# Fitting a minibinder to a TY-Chap domain protein

How can a small protein cover a greasy patch while accommodating the charges around it? This site, on a TY-Chap central domain-containing protein from Mycobacteriaceae, mixes nonpolar and charged residues on helices, with proline-rich loop surface alongside.

Target: MSDIDLARSHVERCLQDLWDKPDVCPDSDGDYPYKSGSASCWIGIDPGDPPLVRATACAAVEVKKSGKLLTELNELNARCRTTRVYWYGGSVMVEQSMLAHTVDRRSLAQAGQSVAAVANDIGPMIATVFGGHTPVVTPEEPPD

Starting binder, 64 residues: MTEAERFLAWLEENRDRLHGSMAHFAQRAIDALRAGEYTDESLRNTPDRKVYRAFRAFQLMTED

A model of the two together, with the target as the first chain:
């Protein structure tokens, strides 16, 4: 069994527990999607060397690239604890990578919650200031 | 006008153009500003992420 196959099996077991689901299956891209507020999120496996597990959130889509946006993203990155934020292909993305061999239930939960929290924090602002929209329509009165 | 006063005026002028989560952030900021909860310094340093993001949008959209 390859290191990637072991990592995938372990991630699925963690997600079964975290999501309280008996079966967890990847999508057609090999990712494990979830939604959180305004953000579209997923857990993925990067088969490089070393293998990584990534939590990723899309904060905003159809965002025009500009110097002002990139300056704001740099300032956001200077303050981020465990995530990185970048523009790619019209989307503002939030990511946290982990070494696949060190991932467990707690680190996976932290990464998934962290990227979602940052994306929900910044996505509506980015869409308002720089154009575009959040990938998920948020409720007018969120619980918190 | 103070920056907090300009921010409140901007929020009230723009509330009908803000949607989704940003409308919620703006309303939360309006309520707090009307209640007198902020000075300019405490606004810039607020730990309230929703108010801060509305404030950052204001700064970005009104700076030269």
């Amino acid at each position: 069994m390859s290191d990637i196959d072991l990592a995938r099996s372990h991630v699925e077991r963690c997600l079964q527990d975290l999501w309280d689901k008996p079966d967890v299956c990847p999508d057609s891209d090999g990712d494990y999607p979830y939604k959180s507020g305004s953000a579209s999120c997923w857990i993925g496996i990067d088969p490089g060397d070393p293998p990584l597990v990534r939590a990723t959130a899309c904060a905003a889509v159809e965002v025009k690239k500009s110097g002002k946006l990139l300056t704001e993203l740099n300032e956001l990155n200077a303050r981020c604890r465990t995530t990185r934020v970048y523009w790619y292909g019209g989307s503002v993305m939030v990511e946290q990578s982990m070494l696949a061999h060190t991932v467990d239930r707690r680190s996976l939960a932290q990464a998934g919650q962290s990227v979602a929290a940052v994306a929900n924090d910044i996505g509506p602002m980015i869409a308002t200031v720089f154009g575009g929209h959040t990938p998920v329509v948020t409720p007018e009165e969120p619980p918190d | 006008m103070t920056e907090a006063e300009r921010f409140l005026a901007w929020l009230e002028e723009n509330r009908d153009r803000l949607h989704g989560s940003m409308a919620h952030f703006a309303q939360r900021a309006i309520d707090a500003l009307r209640a007198g909860e902020y000075t300019d310094e405490s606004l810039r340093n607020t730990p309230d992420r929703k108010v801060y993001r509305a404030f950052r949008a204001f700064q970005l959209m009104t700076e030269d």

All structures and outcomes here are computed, and none is measured. Each mutant is made from the current lead, the best design so far, and compared with it. Edited residues belong to the binder, and the residues they contact belong to the target.

## Helix 2 and the surface around the target's Pro124

Arg28, on the binder's helix 2, has no steady target contact. What does R28Y do?

Prediction: Essentially no change. Tyr28 finds no partner either. The binder's His19 picks up contacts with Ala127, Thr128 and His133, while its Ser21 loses Pro124 and its Met22 loses Thr128. The starting design remains the lead.

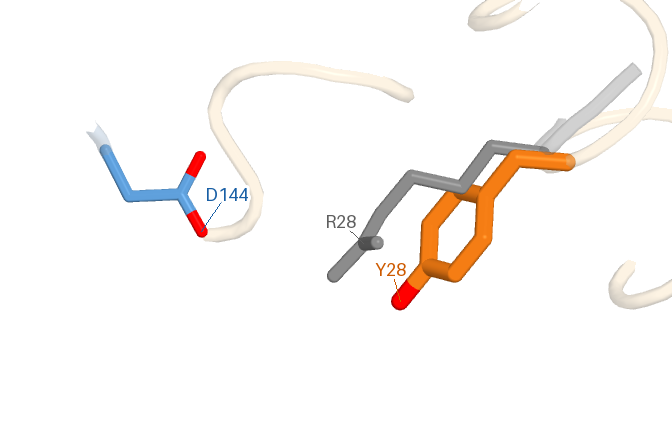
R28Y near the target's Asp144, with the old side chain gray, the new one orange and target residues blue. The close-ups each come from a single predicted structure, whose polar contacts are dashed; the text counts only contacts that most of the models share.

Phe25 rests on the target's Pro124. Leu60, on helix 4, packs against Lys68, Glu72, Val129 and Phe130, and its backbone hydrogen-bonds to Lys68. How do F25L and L60P fare together?

Prediction: A large predicted loss, with no reliable binding arrangement. Proline may distort helix 4, and leucine offers Pro124 less surface, but the two effects cannot be separated.

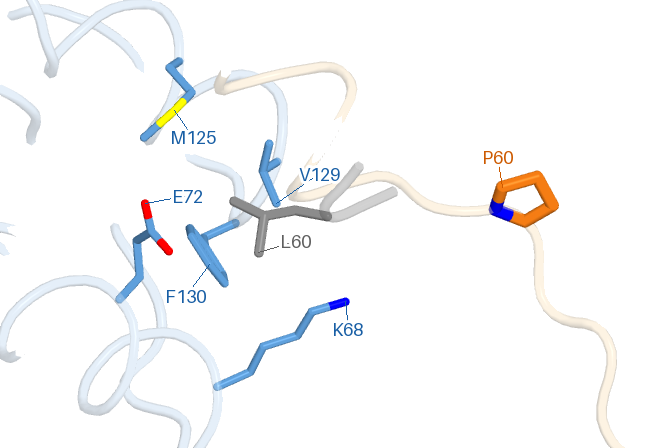
L60P, overlaid on the lead's pose, beside the target's Lys68, Glu72, Val129 and Phe130.

Met22 lies against the target's Pro124 and Thr128. What follows from M22R?

Prediction: Predicted affinity falls, and the binder's placement becomes uncertain. This largely nonpolar patch probably cannot repay the cost of taking a charge out of water.

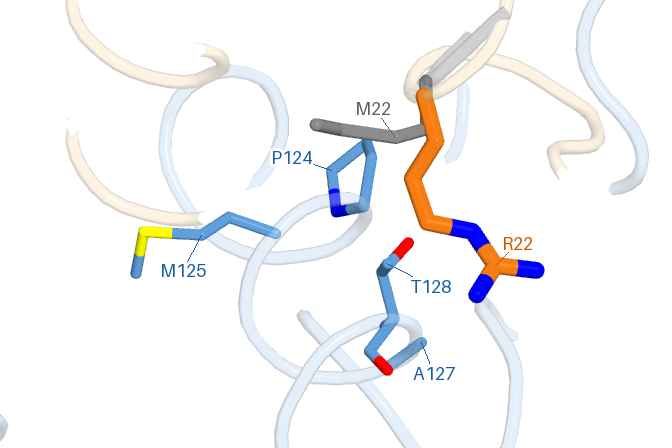
M22R, overlaid on the lead's pose, near the target's Pro124 and Thr128.

Ser21 touches the target's Pro124 and hydrogen-bonds to Thr138, while Phe25 also meets Pro124. What about S21F with F25D?

Prediction: The calculation disfavors the pair and cannot dock it convincingly. A carboxylate against proline is a plausible cause, though neither edit is tested alone.

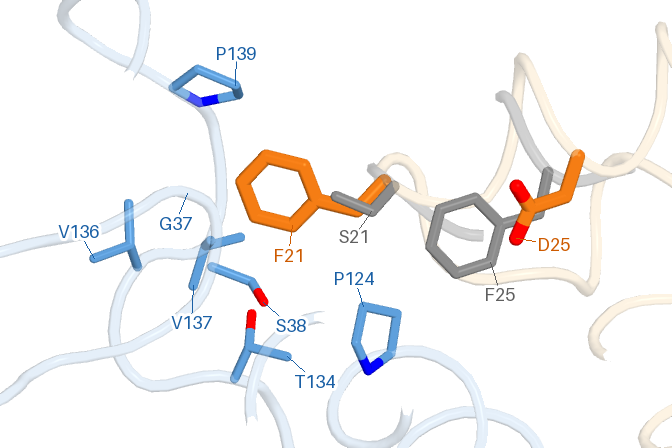
S21F and F25D near the target's Gly37, Ser38, Pro124, Val136 and Val137.

Return to Met22, on the target's Pro124 and Thr128. How does M22K compare?

Prediction: Predicted affinity falls sharply, again without a dependable pose. Lysine resembles methionine in shape, so its charge is the likely problem, as with arginine.

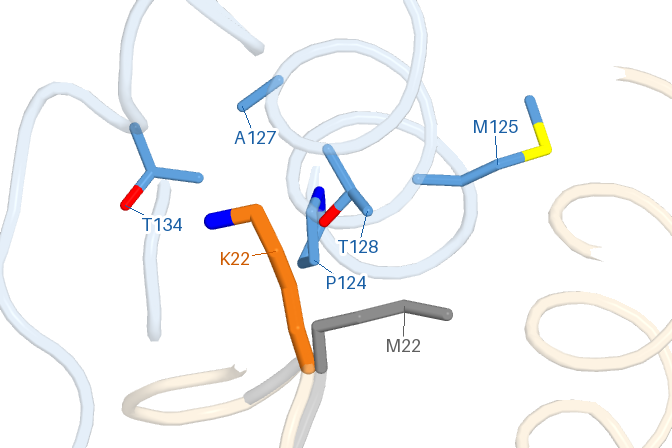
M22K, overlaid on the lead's pose, near the target's Pro124, Met125 and Thr128.

His24 leans on Pro142 in the target's tail. What is the effect of H24N?

Prediction: The mutant is about level with the current lead, which stays. Asn24 holds no steady contact, suggesting that the touch on Pro142 contributes little.

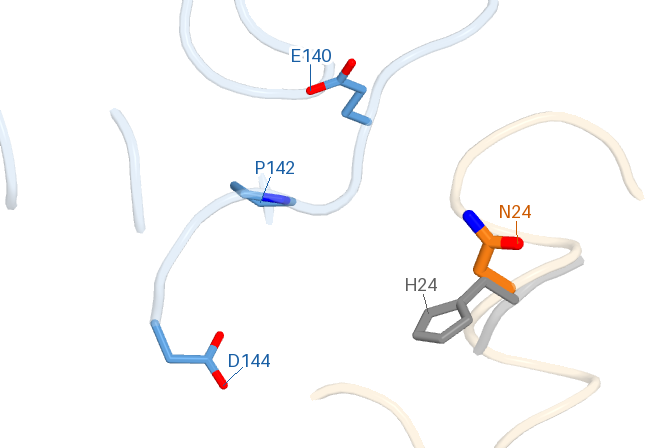
H24N beside the target's Glu140, Pro142 and Asp144.

## Helix 4 and the surface around the target's Met125

Arg53, on helix 4, packs against the target's Asp121, Ile122 and Met125 and forms a salt bridge with Asp121. Met22 covers Pro124 and Thr128. What happens with M22L plus R53K?

Prediction: A large predicted loss, with no settled pose. Both edits look conservative, but leucine branches where methionine is flexible, and lysine lacks arginine's flat tip. Either could spoil the fit.

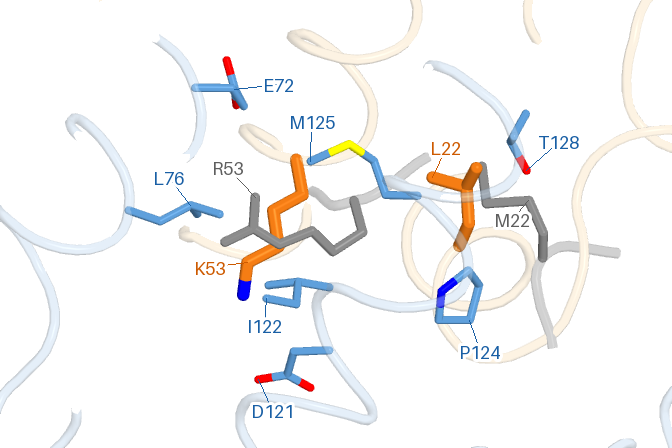
R53K and M22L near the target's Asp121, Ile122, Pro124, Met125 and Thr128.

Arg53 supplies both that packing and the Asp121 salt bridge. What does R53Y do alone?

Prediction: A predicted gain, and this mutant becomes the current lead. Tyr53 gives up the salt bridge, still packs against Asp121, Ile122 and Met125, and adds Leu76. Covering these mostly nonpolar side chains with a ring appears to be worth more than the charge pair.

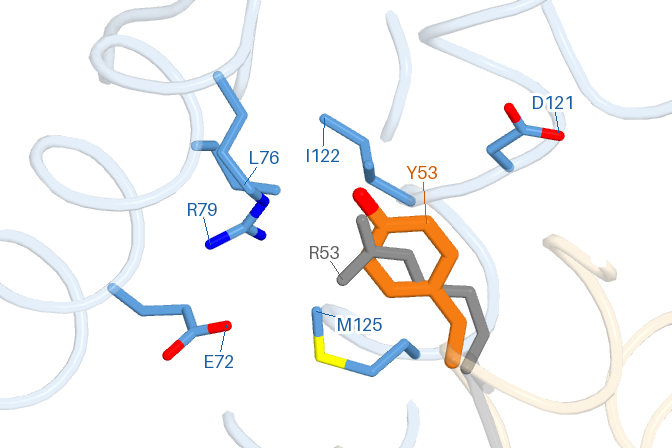
R53Y among the target's Leu76, Arg79, Asp121, Ile122 and Met125.

In this lead, helix 4's Lys50 pairs with the target's last residue, Asp144. How does K50M fare?

Prediction: No appreciable change, so the edit is not kept. Met50 only grazes Pro142. A salt bridge to an exposed chain end is probably worth little.

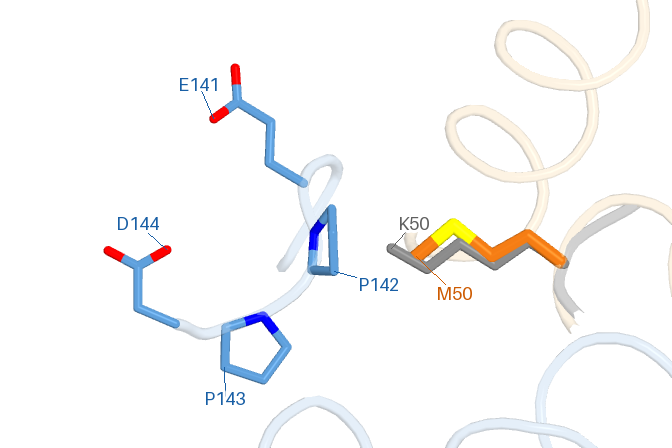
K50M near the target's tail, Glu141 to Asp144.

Ala57, also on helix 4, just brushes the target's Met125 and Val129. Leu60 contacts Lys68, Glu72, Val129 and Phe130. What comes of A57M with L60K?

Prediction: The calculation strongly disfavors them. Met57 reaches Thr128 and Val129, and Lys60 forms salt bridges with Glu72 and Glu75 but loses Lys68 and Phe130. The binder's Met61 also leaves Thr128, and its Glu63 stops pairing with Lys68. Lost nonpolar packing at position 60 or crowding at 57 could outweigh the new charge pairs.

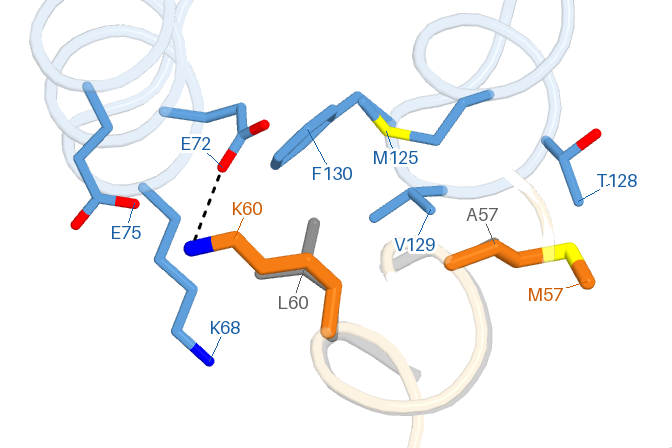
L60K and A57M near the target's Lys68, Glu72, Glu75, Val129 and Phe130.

His24 now hydrogen-bonds to the target's Glu141 and packs against it and Pro142. Arg56, on helix 4, forms salt bridges with Glu72 and Glu75. What results from H24Y and R56I?

Prediction: Predicted affinity drops steeply. Tyr24 keeps the packing without the hydrogen bond, Ile56 trades both glutamates for Met125, and the binder's Met61 loses Thr128. Since position 24 tolerated asparagine earlier, the missing arginine is the likelier cause, though it is not isolated.

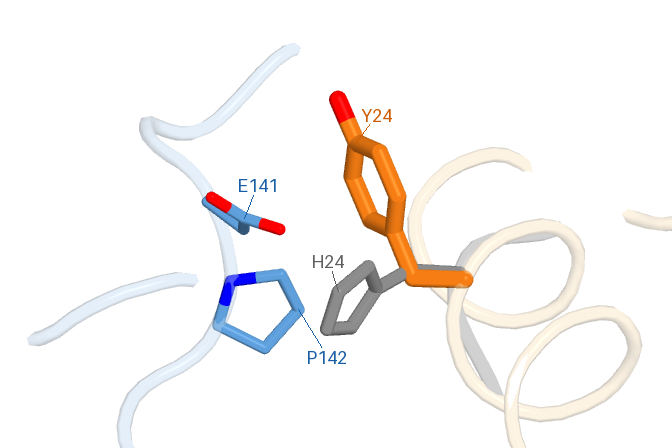
H24Y beside the target's Glu141 and Pro142.

Arg28 now skims the target's Asp144, while helix 4's Arg49 packs against Asp121 and forms a salt bridge with it. What about R28Q plus R49I?

Prediction: A predicted loss. Gln28 has no steady partner, and Ile49 touches Asp121 without balancing its charge. That may matter because Tyr53 cannot balance it either, although R28Q could contribute.

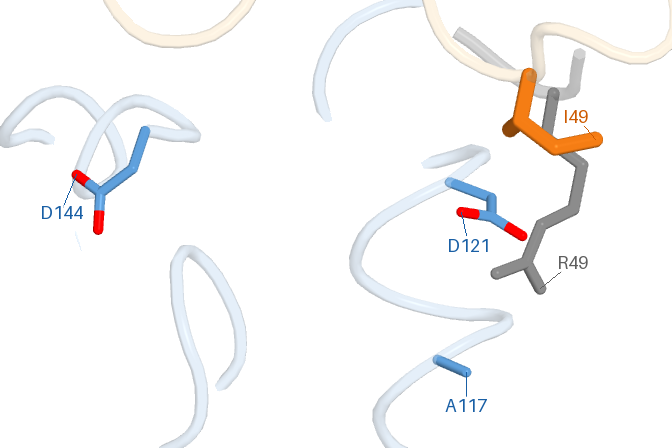
R49I near the target's Ala117, Asp121 and Asp144.

Ser21 touches the target's Pro124, and Tyr53 covers Leu76, Asp121, Ile122 and Met125. How do S21P and Y53K fare?

Prediction: The pair is heavily disfavored by the calculation, which finds no trustworthy pose. Both mutants carrying Lys53 fare poorly, perhaps because lysine covers this patch less well than a flat group. Each has a second edit, however, and proline could disturb helix 2.

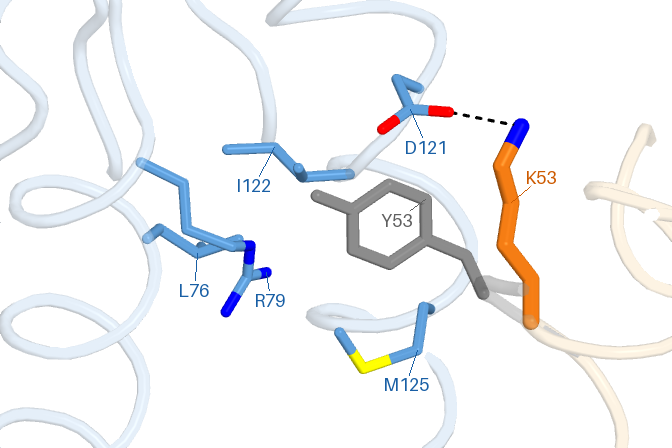
Y53K among the target's Leu76, Asp121, Ile122 and Met125.

## The loops and the rim of the interface

Ser21 contacts only the target's Pro124, and Pro47, in a binder loop, has no lasting contact. What does S21F do alongside P47L?

Prediction: Predicted affinity rises, and both edits enter the current lead. Phe21 keeps Pro124 and reaches Gly37, Ser38, Val136, Val137 and Thr138 in the target's loops, while Leu47 stays clear. The ring probably drives the gain, though an indirect effect of Leu47 is possible. This suggests that F25D was the liability in the earlier Phe21 mutant.

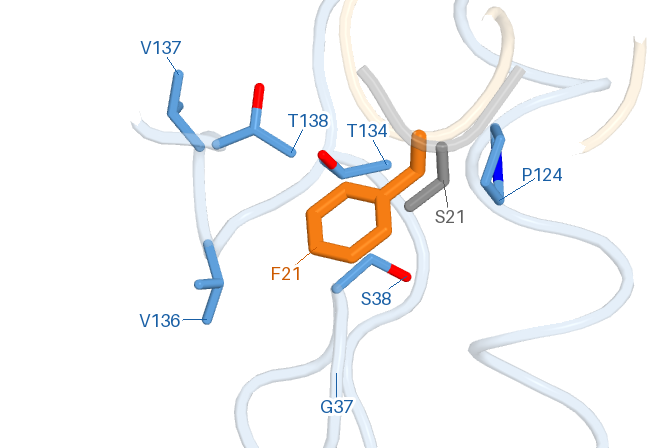
S21F among the target's Gly37, Ser38, Pro124, Val136, Val137 and Thr138.

His19, in the loop before helix 2, has no steady partner in this lead. What follows from H19R?

Prediction: The calculation disfavors it. Arg19 has no steady partner either, and the binder's Arg56 gains a contact with Met125. These contacts do not explain the loss.

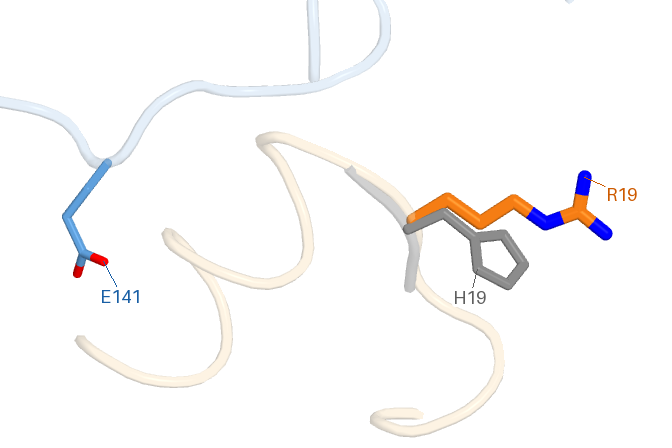
H19R with the target's Glu141.

Arg56 pairs with the target's Glu72 and Glu75, and Leu60 sits against Lys68, Val129 and Phe130. What happens with R56H and L60F?

Prediction: A large predicted loss, leaving the binder's position unresolved. Histidine is short and mostly neutral, a poor partner for two glutamates, and phenylalanine may be too bulky for leucine's place. Either could be responsible.

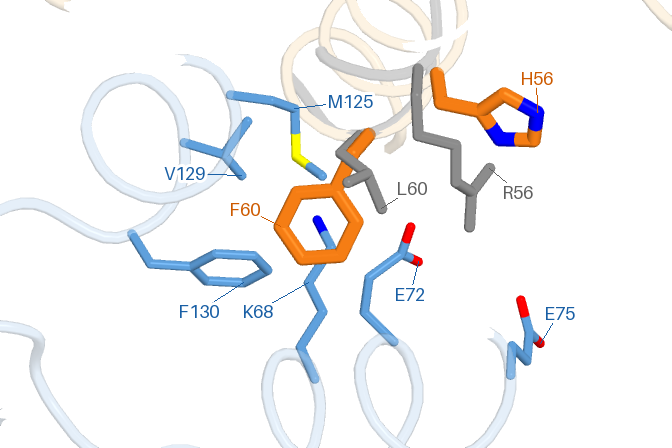
L60F and R56H, overlaid on the lead's pose, near the target's Lys68, Glu72, Glu75, Val129 and Phe130.

Ile30, on helix 2, makes no steady target contact. What is the effect of I30R?

Prediction: A predicted gain, making this mutant the current lead. Arg30 does not engage the target, but the binder's His24 now packs against Pro142 and Pro143. The effect seems indirect, and the contacts leave its cause unclear.

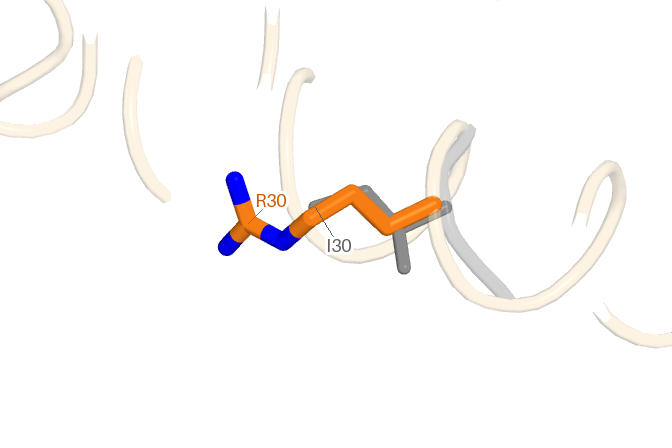
I30R, with no target residue close enough to be drawn.

## What the target wants

The best design overall carries S21F, I30R, P47L and R53Y. Its interface is confidently modelled, and its predicted affinity is far above that of the start.

Final binder: MTEAERFLAWLEENRDRLHGFMAHFAQRARDALRAGEYTDESLRNTLDRKVYYAFRAFQLMTED

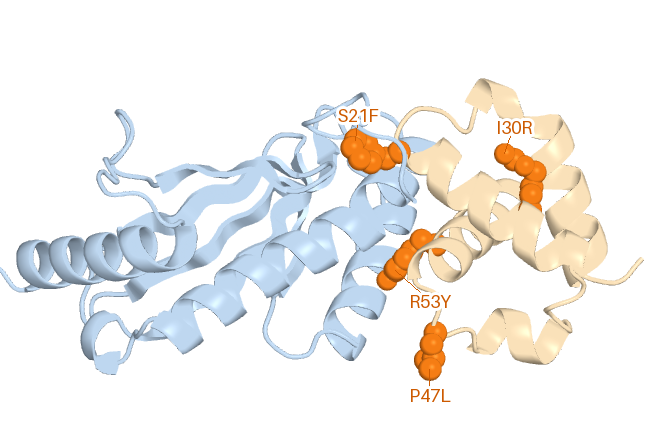
The final complex, with the target pale blue, the binder pale orange and side chains that differ from the start as orange spheres.

The predictions favor nonpolar coverage from both binder helices. On helix 2, that means an aromatic ring at 21 reaching the target's loops, methionine at 22 on Pro124 and Thr128, and Phe25 beside Pro124. On helix 4, it means tyrosine at 53 over Leu76, Ile122 and Met125, Leu60 against Val129 and Phe130, and Met61 on Thr128 and Val129.

Charge appears useful at the border, with the binder's Arg56 facing Glu72, Arg49 near Asp121 and Glu63 pairing with Lys68. Contacts from positions 24 and 50 to the target's tail seem dispensable, and Arg30 is favored without a direct contact.

The calculations argue most directly against a positive charge at 22, and also against arginine at 19. On evidence from paired edits only, they discourage aspartate at 25, lysine at 53, proline in the contact helices, and replacing Arg49, Arg56 or Leu60.